The target is a fibronectin type-III domain-containing protein from Salinimicrobium.

Target sequence: MKKINLLCLCAILFLSCSTEDQPSSENSNKAPSQPQLQAPENDLFCTTDVQIFEWKEVNDPEEDEVIYILEISTTEDFKQLFFSDETGDISTTVSLEKGKSYYWRVTAKDINGNKSPFSGIRRLYTEGEASSNYLPGAPSLIAPEEAATVTGISVKLEWEAEDLDGDELTYDLYFGKTTDLELIAENVHTSFYEVEIEANNSYYWKVVVKDEHNAKTTGKTWSFHLK

Starting nanobody, numbered sequentially along the chain: QVQLQESGGGLVQAGGSLRLSCAKSGRTLSIALMGWFRQAPGKEREFVAAISWSSGSTNYADSVKGRFTILRDKGMNTAYLQMNSLEPEDTAVYYCAAFLDVGPGGDLKHFWGQGTQVTVSS

Predicted complex (target, then binder):
């Protein structure tokens, strides 16, 4: 009940033929060609939640089946992957988050694991407001210098802060004769504030930086002494 | 912070042309793109056109393709919307927007101008 008699004869013949030249399996190991992206166009501004990513079929020297790998990243170096998946198709549909900038690229690999170069990189943007986790930058001390000795009946407290997303900043100012500070000014729009002071005291102060979304960053406690 | 100043709106006859300008001022931040949106009476604000600040690549809403052109001048921090072959249906308040990359998560923060009225009479 074994149908092996014909196979044994064919197998012997093939084995004998391969003794002069190495089998051409290494000829089948060439990587597929670099994928060419088709859609979306670079810098697409997406107004929908779902985007179809398309590329052209690659050439494989051995005409083997090719698997494509789509990568979508929030960074141009692809170290922050949003999506990575394999497909035998020349397109993939992905649900994207609103208010984002994405980079995407495609590579192909054959059944032997040989990978093409990645395609060029394309960018796209999605409409809407992102959920932002960024806080305003911490305030920097301008004046008085830390632990400075100052004179007079008032002191101009000066700081600076930056918000990387360009929001309008406001400030809450805390002040006191001990490090147990009291809120003395709220929603200040300037990066300075003048306080009245009594001689022969040490004073402590800090600034809380707020953006338009009420995100807050609390600064360090700074000090000065009035002679 | 980012401030946007639109100009160039007005009244125009159907078939006519207008050029809108949007100048960005304030802190220098990384702009990803600038765009134009519009809101007709009784409608929601809709996308019109956008331009990538670095590459100059453009994209358009289908309703304006072939008639409107978005341009940028990086040196003047200004985007333009050239509107040709205007139709009464283009009547709207046109808003400029700037979109900024913020943080490592790919978040876009956008800022709106105050808008400029475009009225297309039949």
């Amino acid at each position: 009940m074994k149908k092996i008699n014909l196979l044994c004869l064919c197998a012997i013949l093939f084995l004998s033929c391969s003794t002069e030249d190495q089998p051409s399996s290494e000829n089948s190991n060439k990587a597929p060609s670099q994928p060419q992206l088709q859609a979306p166009e670079n810098d697409l501004f997406c107004t929908t939640d779902v985007q179809i990513f398309e590329w052209k079929e690659v050439n494989d020297p051995e005409e083997d089946e090719v698997i494509y790998i789509l990568e979508i990243s929030t960074t141009e170096d692809f170290k922050q992957l949003f999506f990575s998946d394999e497909t035998g198709d020349i397109s993939t549909t992905v649900s994207l988050e609103k208010g984002k900038s994405y980079y995407w690229r495609v590579t192909a690999k054959d059944i032997n694991g040989n990978k093409s170069p990645f395609s060029g990189i394309r960018r796209l943007y999605t409409e809407g407001e992102a959920s932002s986790n960024y806080l305003p930058g911490a305030p920097s001390l301008i004046a008085p210098e830390e632990a400075a000795t100052v004179t007079g009946i008032s002191v101009k407290l000066e700081w600076e802060a930056e918000d990387l997303d360009g929001d309008e900043l406001t400030y809450d100012l805390y002040f006191g004769k001990t490090t147990d500070l009291e809120l003395i000014a709220e929603n200040v729009h300037t990066s300075f504030y003048e306080v009245e002071i009594e001689a022969n005291n040490s004073y402590y102060w800090k600034v809380v930086v707020k953006d338009e979304h009420n995100a807050k960053t609390t600064g360090k406690t700074w000090s000065f002494h009035l002679k | 912070q980012v401030q946007l100043q639109e100009s160039g709106g007005g009244l125009v006859q159907a078939g006519g042309s207008l050029r809108l300008s949007c100048a960005k001022s304030g802190r220098t931040l990384s702009i990803a793109l600038m765009g134009w949106f519009r809101q007709a009476p009784g409608k929601e604000r809709e996308f019109v056109a956008a331009i990538s600040w670095s590459s100059g690549s453009t994209n358009y809403a289908d309703s304006v393709k072939g008639r409107f052109t978005i341009l940028r001048d990086k040196g003047m921090n200004t985007a333009y919307l050239q509107m040709n072959s205007l139709e009464p249906e283009d009547t709207a308040v046109y808003y400029c927007a700037a979109f900024l990359d913020v943080g490592p998560g790919g978040d876009l923060k956008h800022f709106w101008g105050q808008g400029t009225q475009v009225t297309v009479s039949s």

All structures and outcomes described here are model predictions, and none has been measured.

The first design combines D107→F and L108→A in the binder's CDR3. The predicted verdict is a severely impaired binder. In the starting design, D107 forms a salt bridge with target K100, while L108 lies against target G99, K100, S101 and Y125 and hydrogen-bonds to G99, backbone to backbone. The variant cannot be placed reliably on the target. Losing the charge or shrinking the leucine could each be responsible, and this design does not separate them.

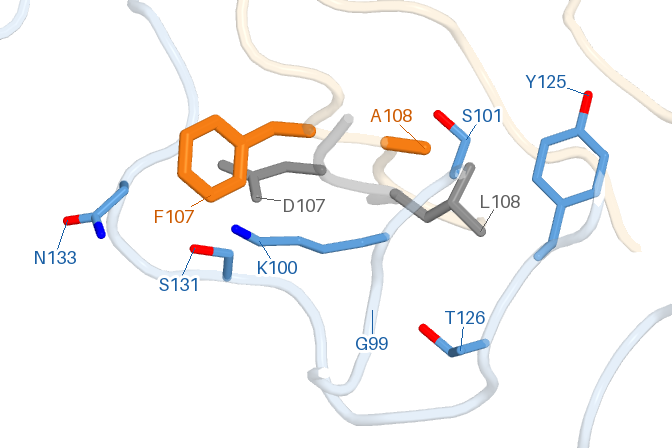
D107→F and L108→A near target G99, K100, S101 and Y125, with old side chains in gray, new ones in orange and target residues in blue. Throughout, dashed lines are the polar contacts of just the one model drawn; the text goes by what most predictions agree on, which may be fewer bonds.

The next mutation is F99→Y, also in CDR3. According to the prediction, this variant binds the target better than the starting design. The ring stays against target F45, and the tyrosine adds a hydrogen bond to the backbone of target G128. Its hydroxyl probably secures a polar partner without giving up the aromatic contact. Elsewhere, binder L29 leaves target L164, binder K109 stops resting against target D165, and binder H110 loses its hydrogen bond to target E129. F99→Y is carried forward.

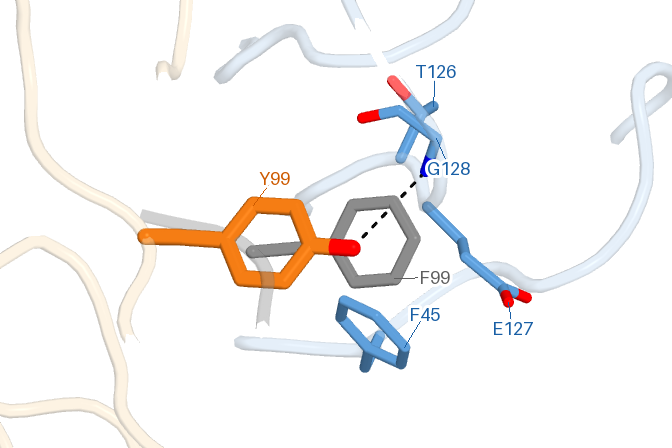
F99→Y with target F45, E127 and G128.

Should S54→E be adopted in CDR2, the target is expected to be held about as tightly as by the best design so far. The serine only grazes target R123. A glutamate could in principle pair with that arginine, but it finds no lasting partner, so a nearby opposite charge is evidently not enough. Binder D107 gains a hydrogen bond to target S132, with no clear benefit. S54 stays.

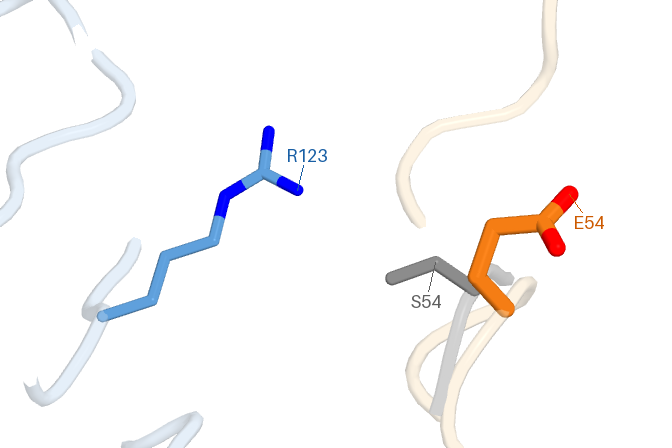
S54→E beside target R123.

If A32→R in CDR1 is tested, it is predicted to come out far behind the best design so far. Both side chains touch target Y125, but the arginine brings a positive charge close to target R123, and the binder moves on the target. Binder S54 gains a hydrogen bond to R123, while binder S52 loses its hold on Y125 and binder S57 its hydrogen bond to target D43. Repulsion, perhaps compounded by bulk, is the likely cause. The mutation is dropped.

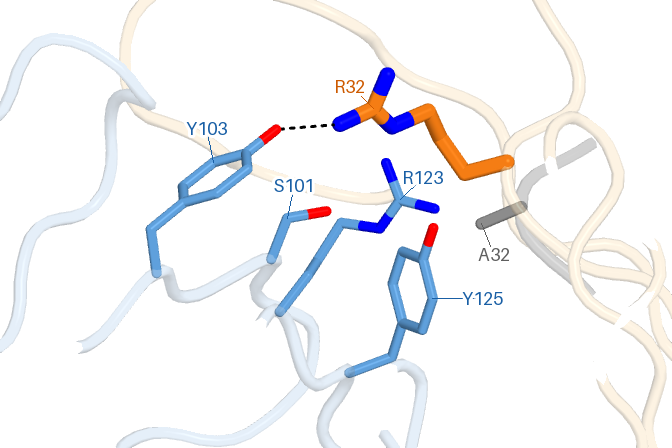
A32→R with target S101, R123 and Y125.

Once L108→F is made, the modelled interaction with the target is badly undermined. The leucine sits against target G99, K100, S101 and Y125, and with phenylalanine in its place no dependable binding arrangement emerges. Both residues are hydrophobic, so the difficulty is probably shape: a broad, rigid ring may not fit where the backbone must also come close enough to bond with G99. L108 stays.

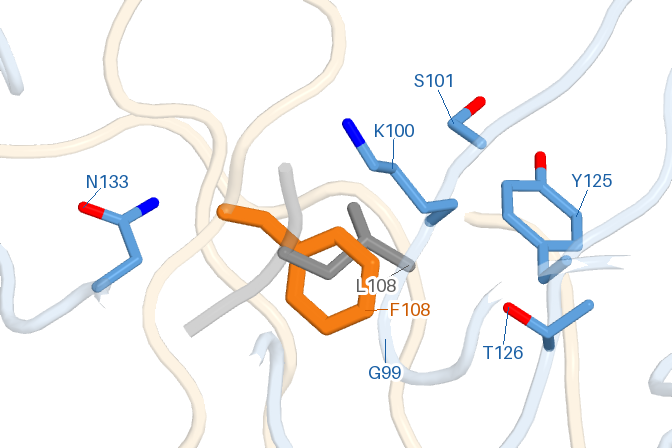
L108→F, overlaid on the earlier design's pose, among target G99, K100, S101 and Y125.

For P104→L in CDR3, the predicted verdict is an improved binder. In the F99→Y design the proline only brushes target T74, T75 and Q80, whereas the leucine rests against target Y134. Binder S52 and S54 also gain hydrogen bonds to target R123, although binder L108 loses contact with target S101 and Y125, and binder H110 with target E129. The benefit may come from the new hydrophobic contact, or from freeing the loop of proline's backbone constraint. P104→L joins F99→Y in the best design so far.

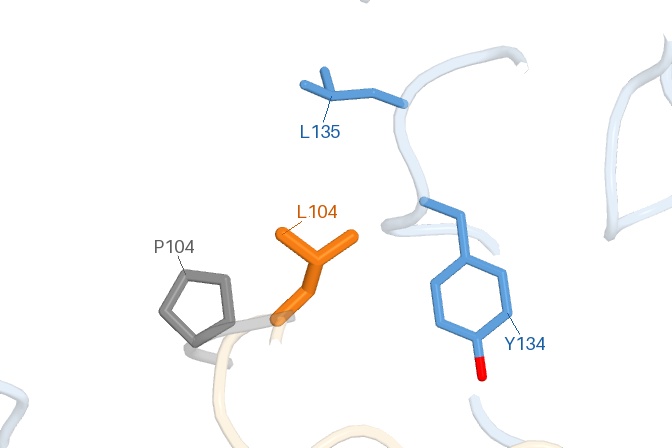
P104→L with target Y134 and L135, the old binder overlaid on the new pose.

According to the prediction, the H110→L variant, changed near the end of CDR3, binds far worse than the best design so far. The histidine makes only glancing contact with target G128 and E129. The leucine settles against G128, but the binder is repositioned: its S57 loses the hydrogen bond to target D43, and its Y99 no longer lies against target E127. The local gain seems to cost more useful contacts elsewhere, and the design is set aside.

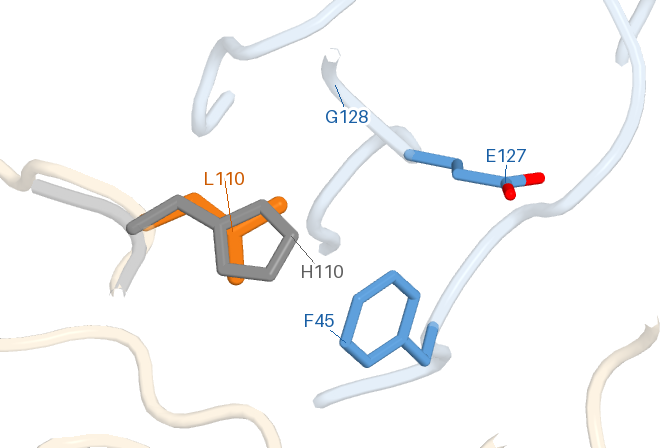
H110→L with target F45, E127 and G128, the old binder overlaid on the new pose.

Should S52→P in CDR2 and Y99→R in CDR3 be adopted together, the target is expected to be held far more weakly. Binder S52 touches target D43 and Y125 and hydrogen-bonds to target R123 and Y125. Binder Y99 lies against target F45 and E127 and bonds to the G128 backbone. The variant has no trustworthy placement. Proline could distort CDR2, and arginine replaces an aromatic contact with a flexible, charged side chain, but neither can be blamed individually. Both are dropped.

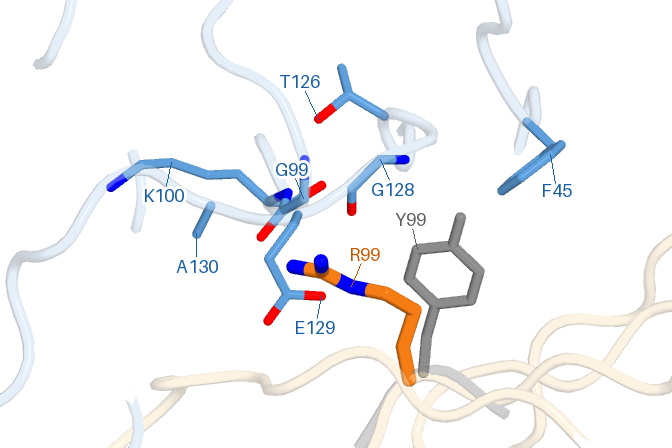
Y99→R, overlaid on the earlier design's pose, near target F45, G128 and E129.

If L33→D in CDR1 is tested together with V102→S in CDR3, the design is predicted to fall far behind the best so far. Binder L33 lies against the rings of target F45 and Y125, while binder V102 has no persistent contact by this stage. The model cannot settle on a complex for the variant. The aspartate is the more likely culprit, since burying a charge against aromatic rings is costly, though it is not tested alone. Neither mutation is kept.

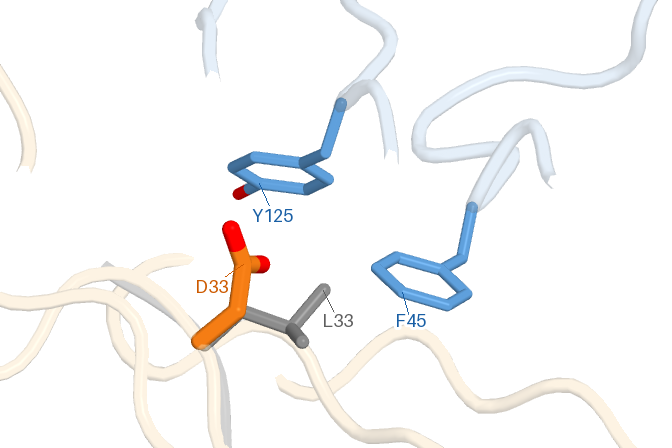
L33→D, overlaid on the earlier design's pose, with target F45 and Y125.

Once D101→Y is made in CDR3, the predicted interaction is essentially preserved. The aspartate forms a salt bridge with target R123 in the starting design, but has no stable partner in the best design so far, which may be why it is expendable. The tyrosine reaches target S101, while binder A32 gains contact with target Y125 and binder H110 with target G128. These additions bring no clear advantage, and D101 stays.

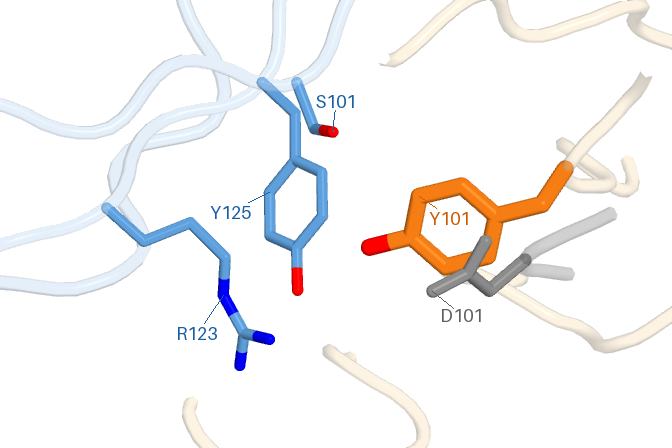
D101→Y with target S101, R123 and Y125.

For N59→Y in CDR2, the computed verdict is a greatly impaired binder. The asparagine hydrogen-bonds to the backbone of target D43 and F45 and touches target L44 and F45. The tyrosine instead bonds to the backbone of target N42, D43 and L44 and lies against D43 and L44, and binder K109 gains a salt bridge with target D165. Despite these new bonds, position 59 loses all contact with F45, which suggests that the compact amide's fit there matters more. N59 stays.

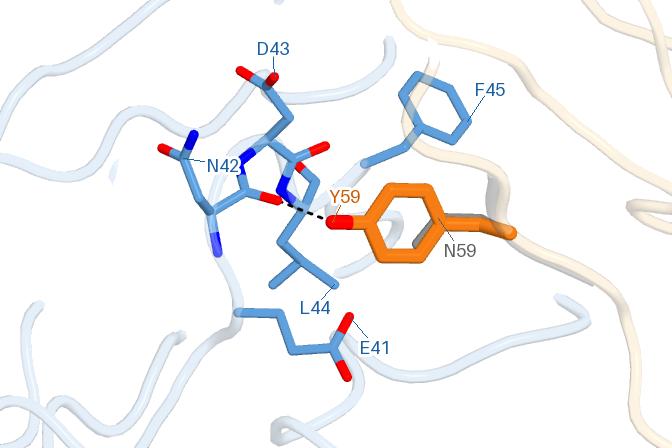
N59→Y along target N42, D43, L44 and F45, the old binder overlaid on the new pose.

According to the prediction, the V102→Q variant binds much as the best design so far does. Neither valine nor glutamine engages the target consistently, which probably explains the tolerance for a polar residue at this CDR3 position. The binder sits somewhat differently, and its D107 loses contact with target A130, at no evident cost. V102 stays.

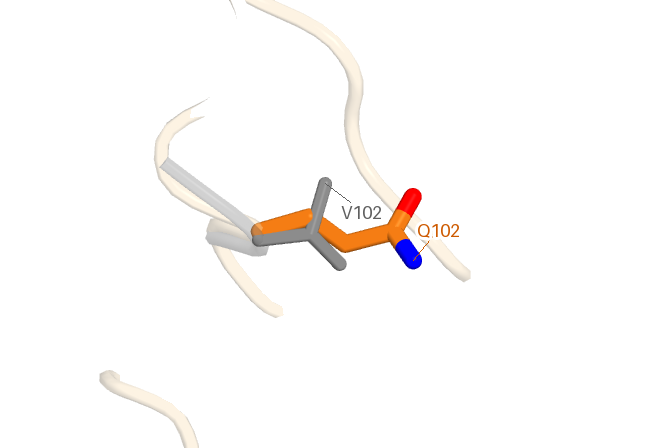
V102→Q, the old binder overlaid on the new pose, with no target residue close enough to be drawn.

Should A32→V be adopted, the target is expected to be held about equally tightly. The alanine now only skims target Y125, and the valine makes fuller contact with it. Binder K109 also comes to rest against target D165. Set beside A32→R, this suggests that the position has room for a modest neutral side chain but gains little from it. A32 stays.

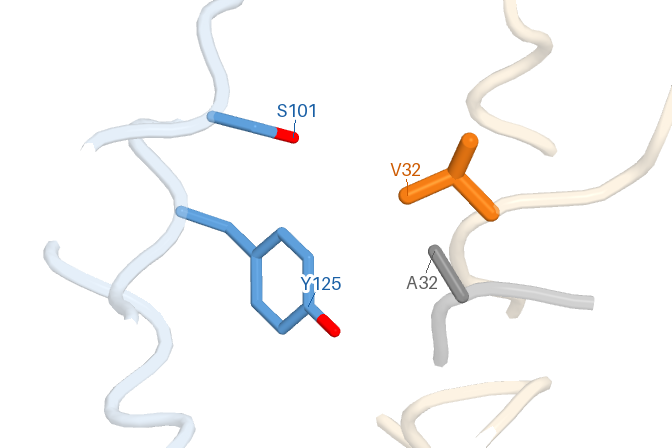
A32→V with target S101 and Y125.

If G106→H in CDR3 is tested, it is predicted to finish far behind the best design so far. The glycine's backbone hydrogen-bonds to that of target S101. Histidine keeps this bond and adds contact with target T74 and K100, but the binder is displaced and its D107 leaves target A130. The contacts alone do not explain so large a loss. The loop may need glycine's small size or backbone freedom to lie properly along the target strand. G106 stays.

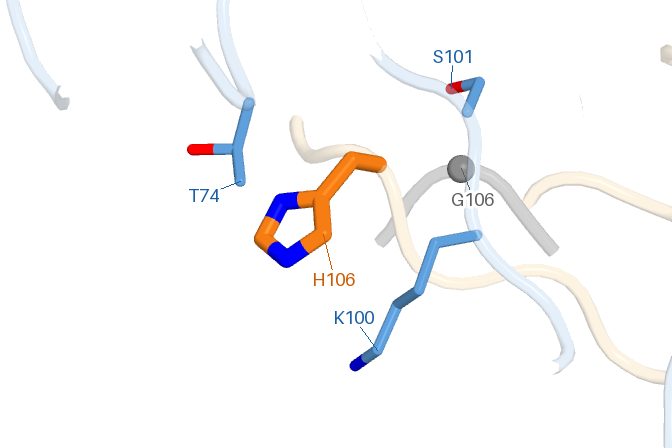
G106→H with target T74, K100 and S101.

Once S52→V and H110→L are made together, the modelled interaction is strengthened. Binder V52 keeps the serine's contacts with target D43 and Y125 but gives up its hydrogen bonds to R123 and Y125. Binder L110 lies against target E129, which the histidine only grazes. The backbone of binder G106 gains a further hydrogen bond to target S101, while binder D107 loses contact with target A130.

H110→L alone fares far worse in the same background, so the valine changes how that leucine is accommodated. A nonpolar fit against Y125 may steady CDR2, but without S52→V alone, the gain cannot be divided between them. Both are carried forward.

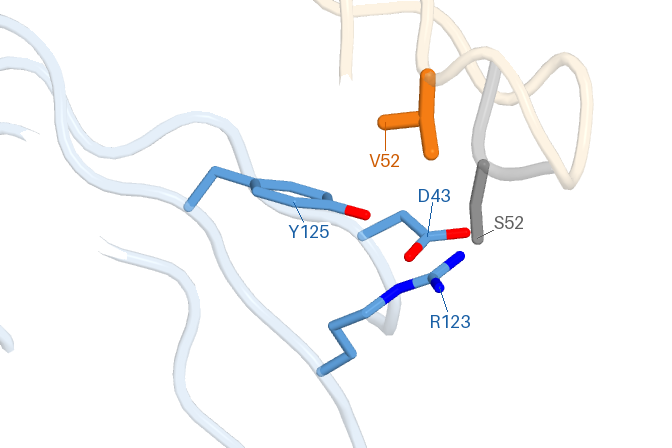
S52→V with target D43, R123 and Y125.

For L104→N combined with L108→P, the predicted verdict is a severely impaired binder. Binder L104 no longer touches the target consistently, whereas binder L108 lies against target G99, K100 and Y125 and bonds to the G99 backbone. No credible complex is found for the variant. Proline lacks a backbone NH and could disrupt both that pairing and the leucine's snug fit, although the asparagine may contribute too. Neither mutation is kept.

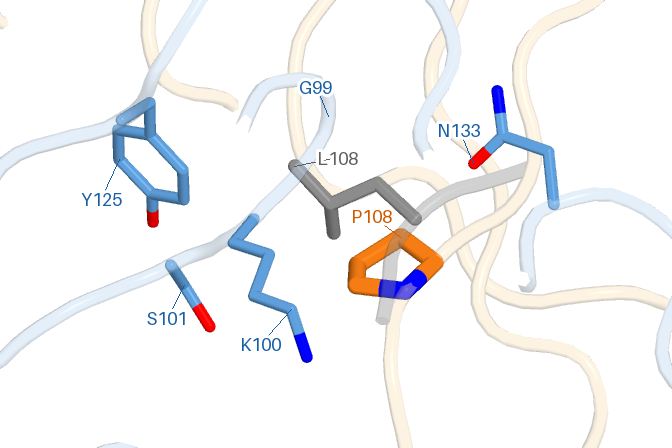
L108→P, overlaid on the earlier design's pose, among target G99, K100, S101 and Y125.

The best design overall carries S52→V, F99→Y, P104→L and H110→L. It is predicted to bind far better than the starting design, and its interface is modelled with confidence.

Final sequence: QVQLQESGGGLVQAGGSLRLSCAKSGRTLSIALMGWFRQAPGKEREFVAAIVWSSGSTNYADSVKGRFTILRDKGMNTAYLQMNSLEPEDTAVYYCAAYLDVGLGGDLKLFWGQGTQVTVSS

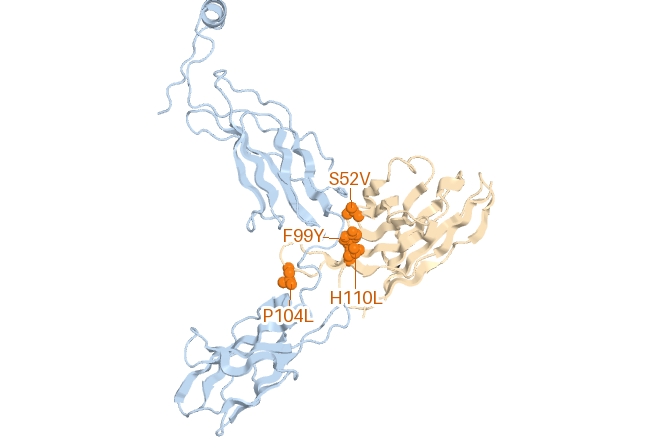
The final complex, with the target in pale blue, the binder in pale orange and side chains that differ from the start as orange spheres.

The predictions favor a binder that surrounds target F45 with hydrophobic and aromatic side chains: L33, framework F37 and F47, A50 and Y99, with the tyrosine also bonding to the target's G128 backbone. Binder L33 and V52 cover target Y125. Around this core, they favor compact polar residues in CDR2, with S55 and S57 bonding to target D43, S54 to target R123, and N59 to the backbone of target D43 and F45.

In CDR3, the favored arrangement runs close along target G99 to S101, with glycine at binder position 106 and leucine at 108. Binder D107 pairs with target K100, and binder K109 with target D165. Leucine is preferred to proline at 104, even though its contact with target Y134 does not persist, and leucine at 110 is favored only alongside V52. Binder positions 101 and 102 tolerate D101→Y and V102→Q without gain.

The predictions argue against a long, positive side chain at binder position 32, near target R123, and against bulky rings at 59, 106 and 108. Every design that replaces L108 is predicted to be far worse. Aspartate at 33, arginine at 99, phenylalanine at 107 and proline at 52 are also suspect, though each is seen only with another mutation. Added contacts alone promise little here, and the modelled interface does best when both the grip around target F45 and the close fit of CDR3 are preserved.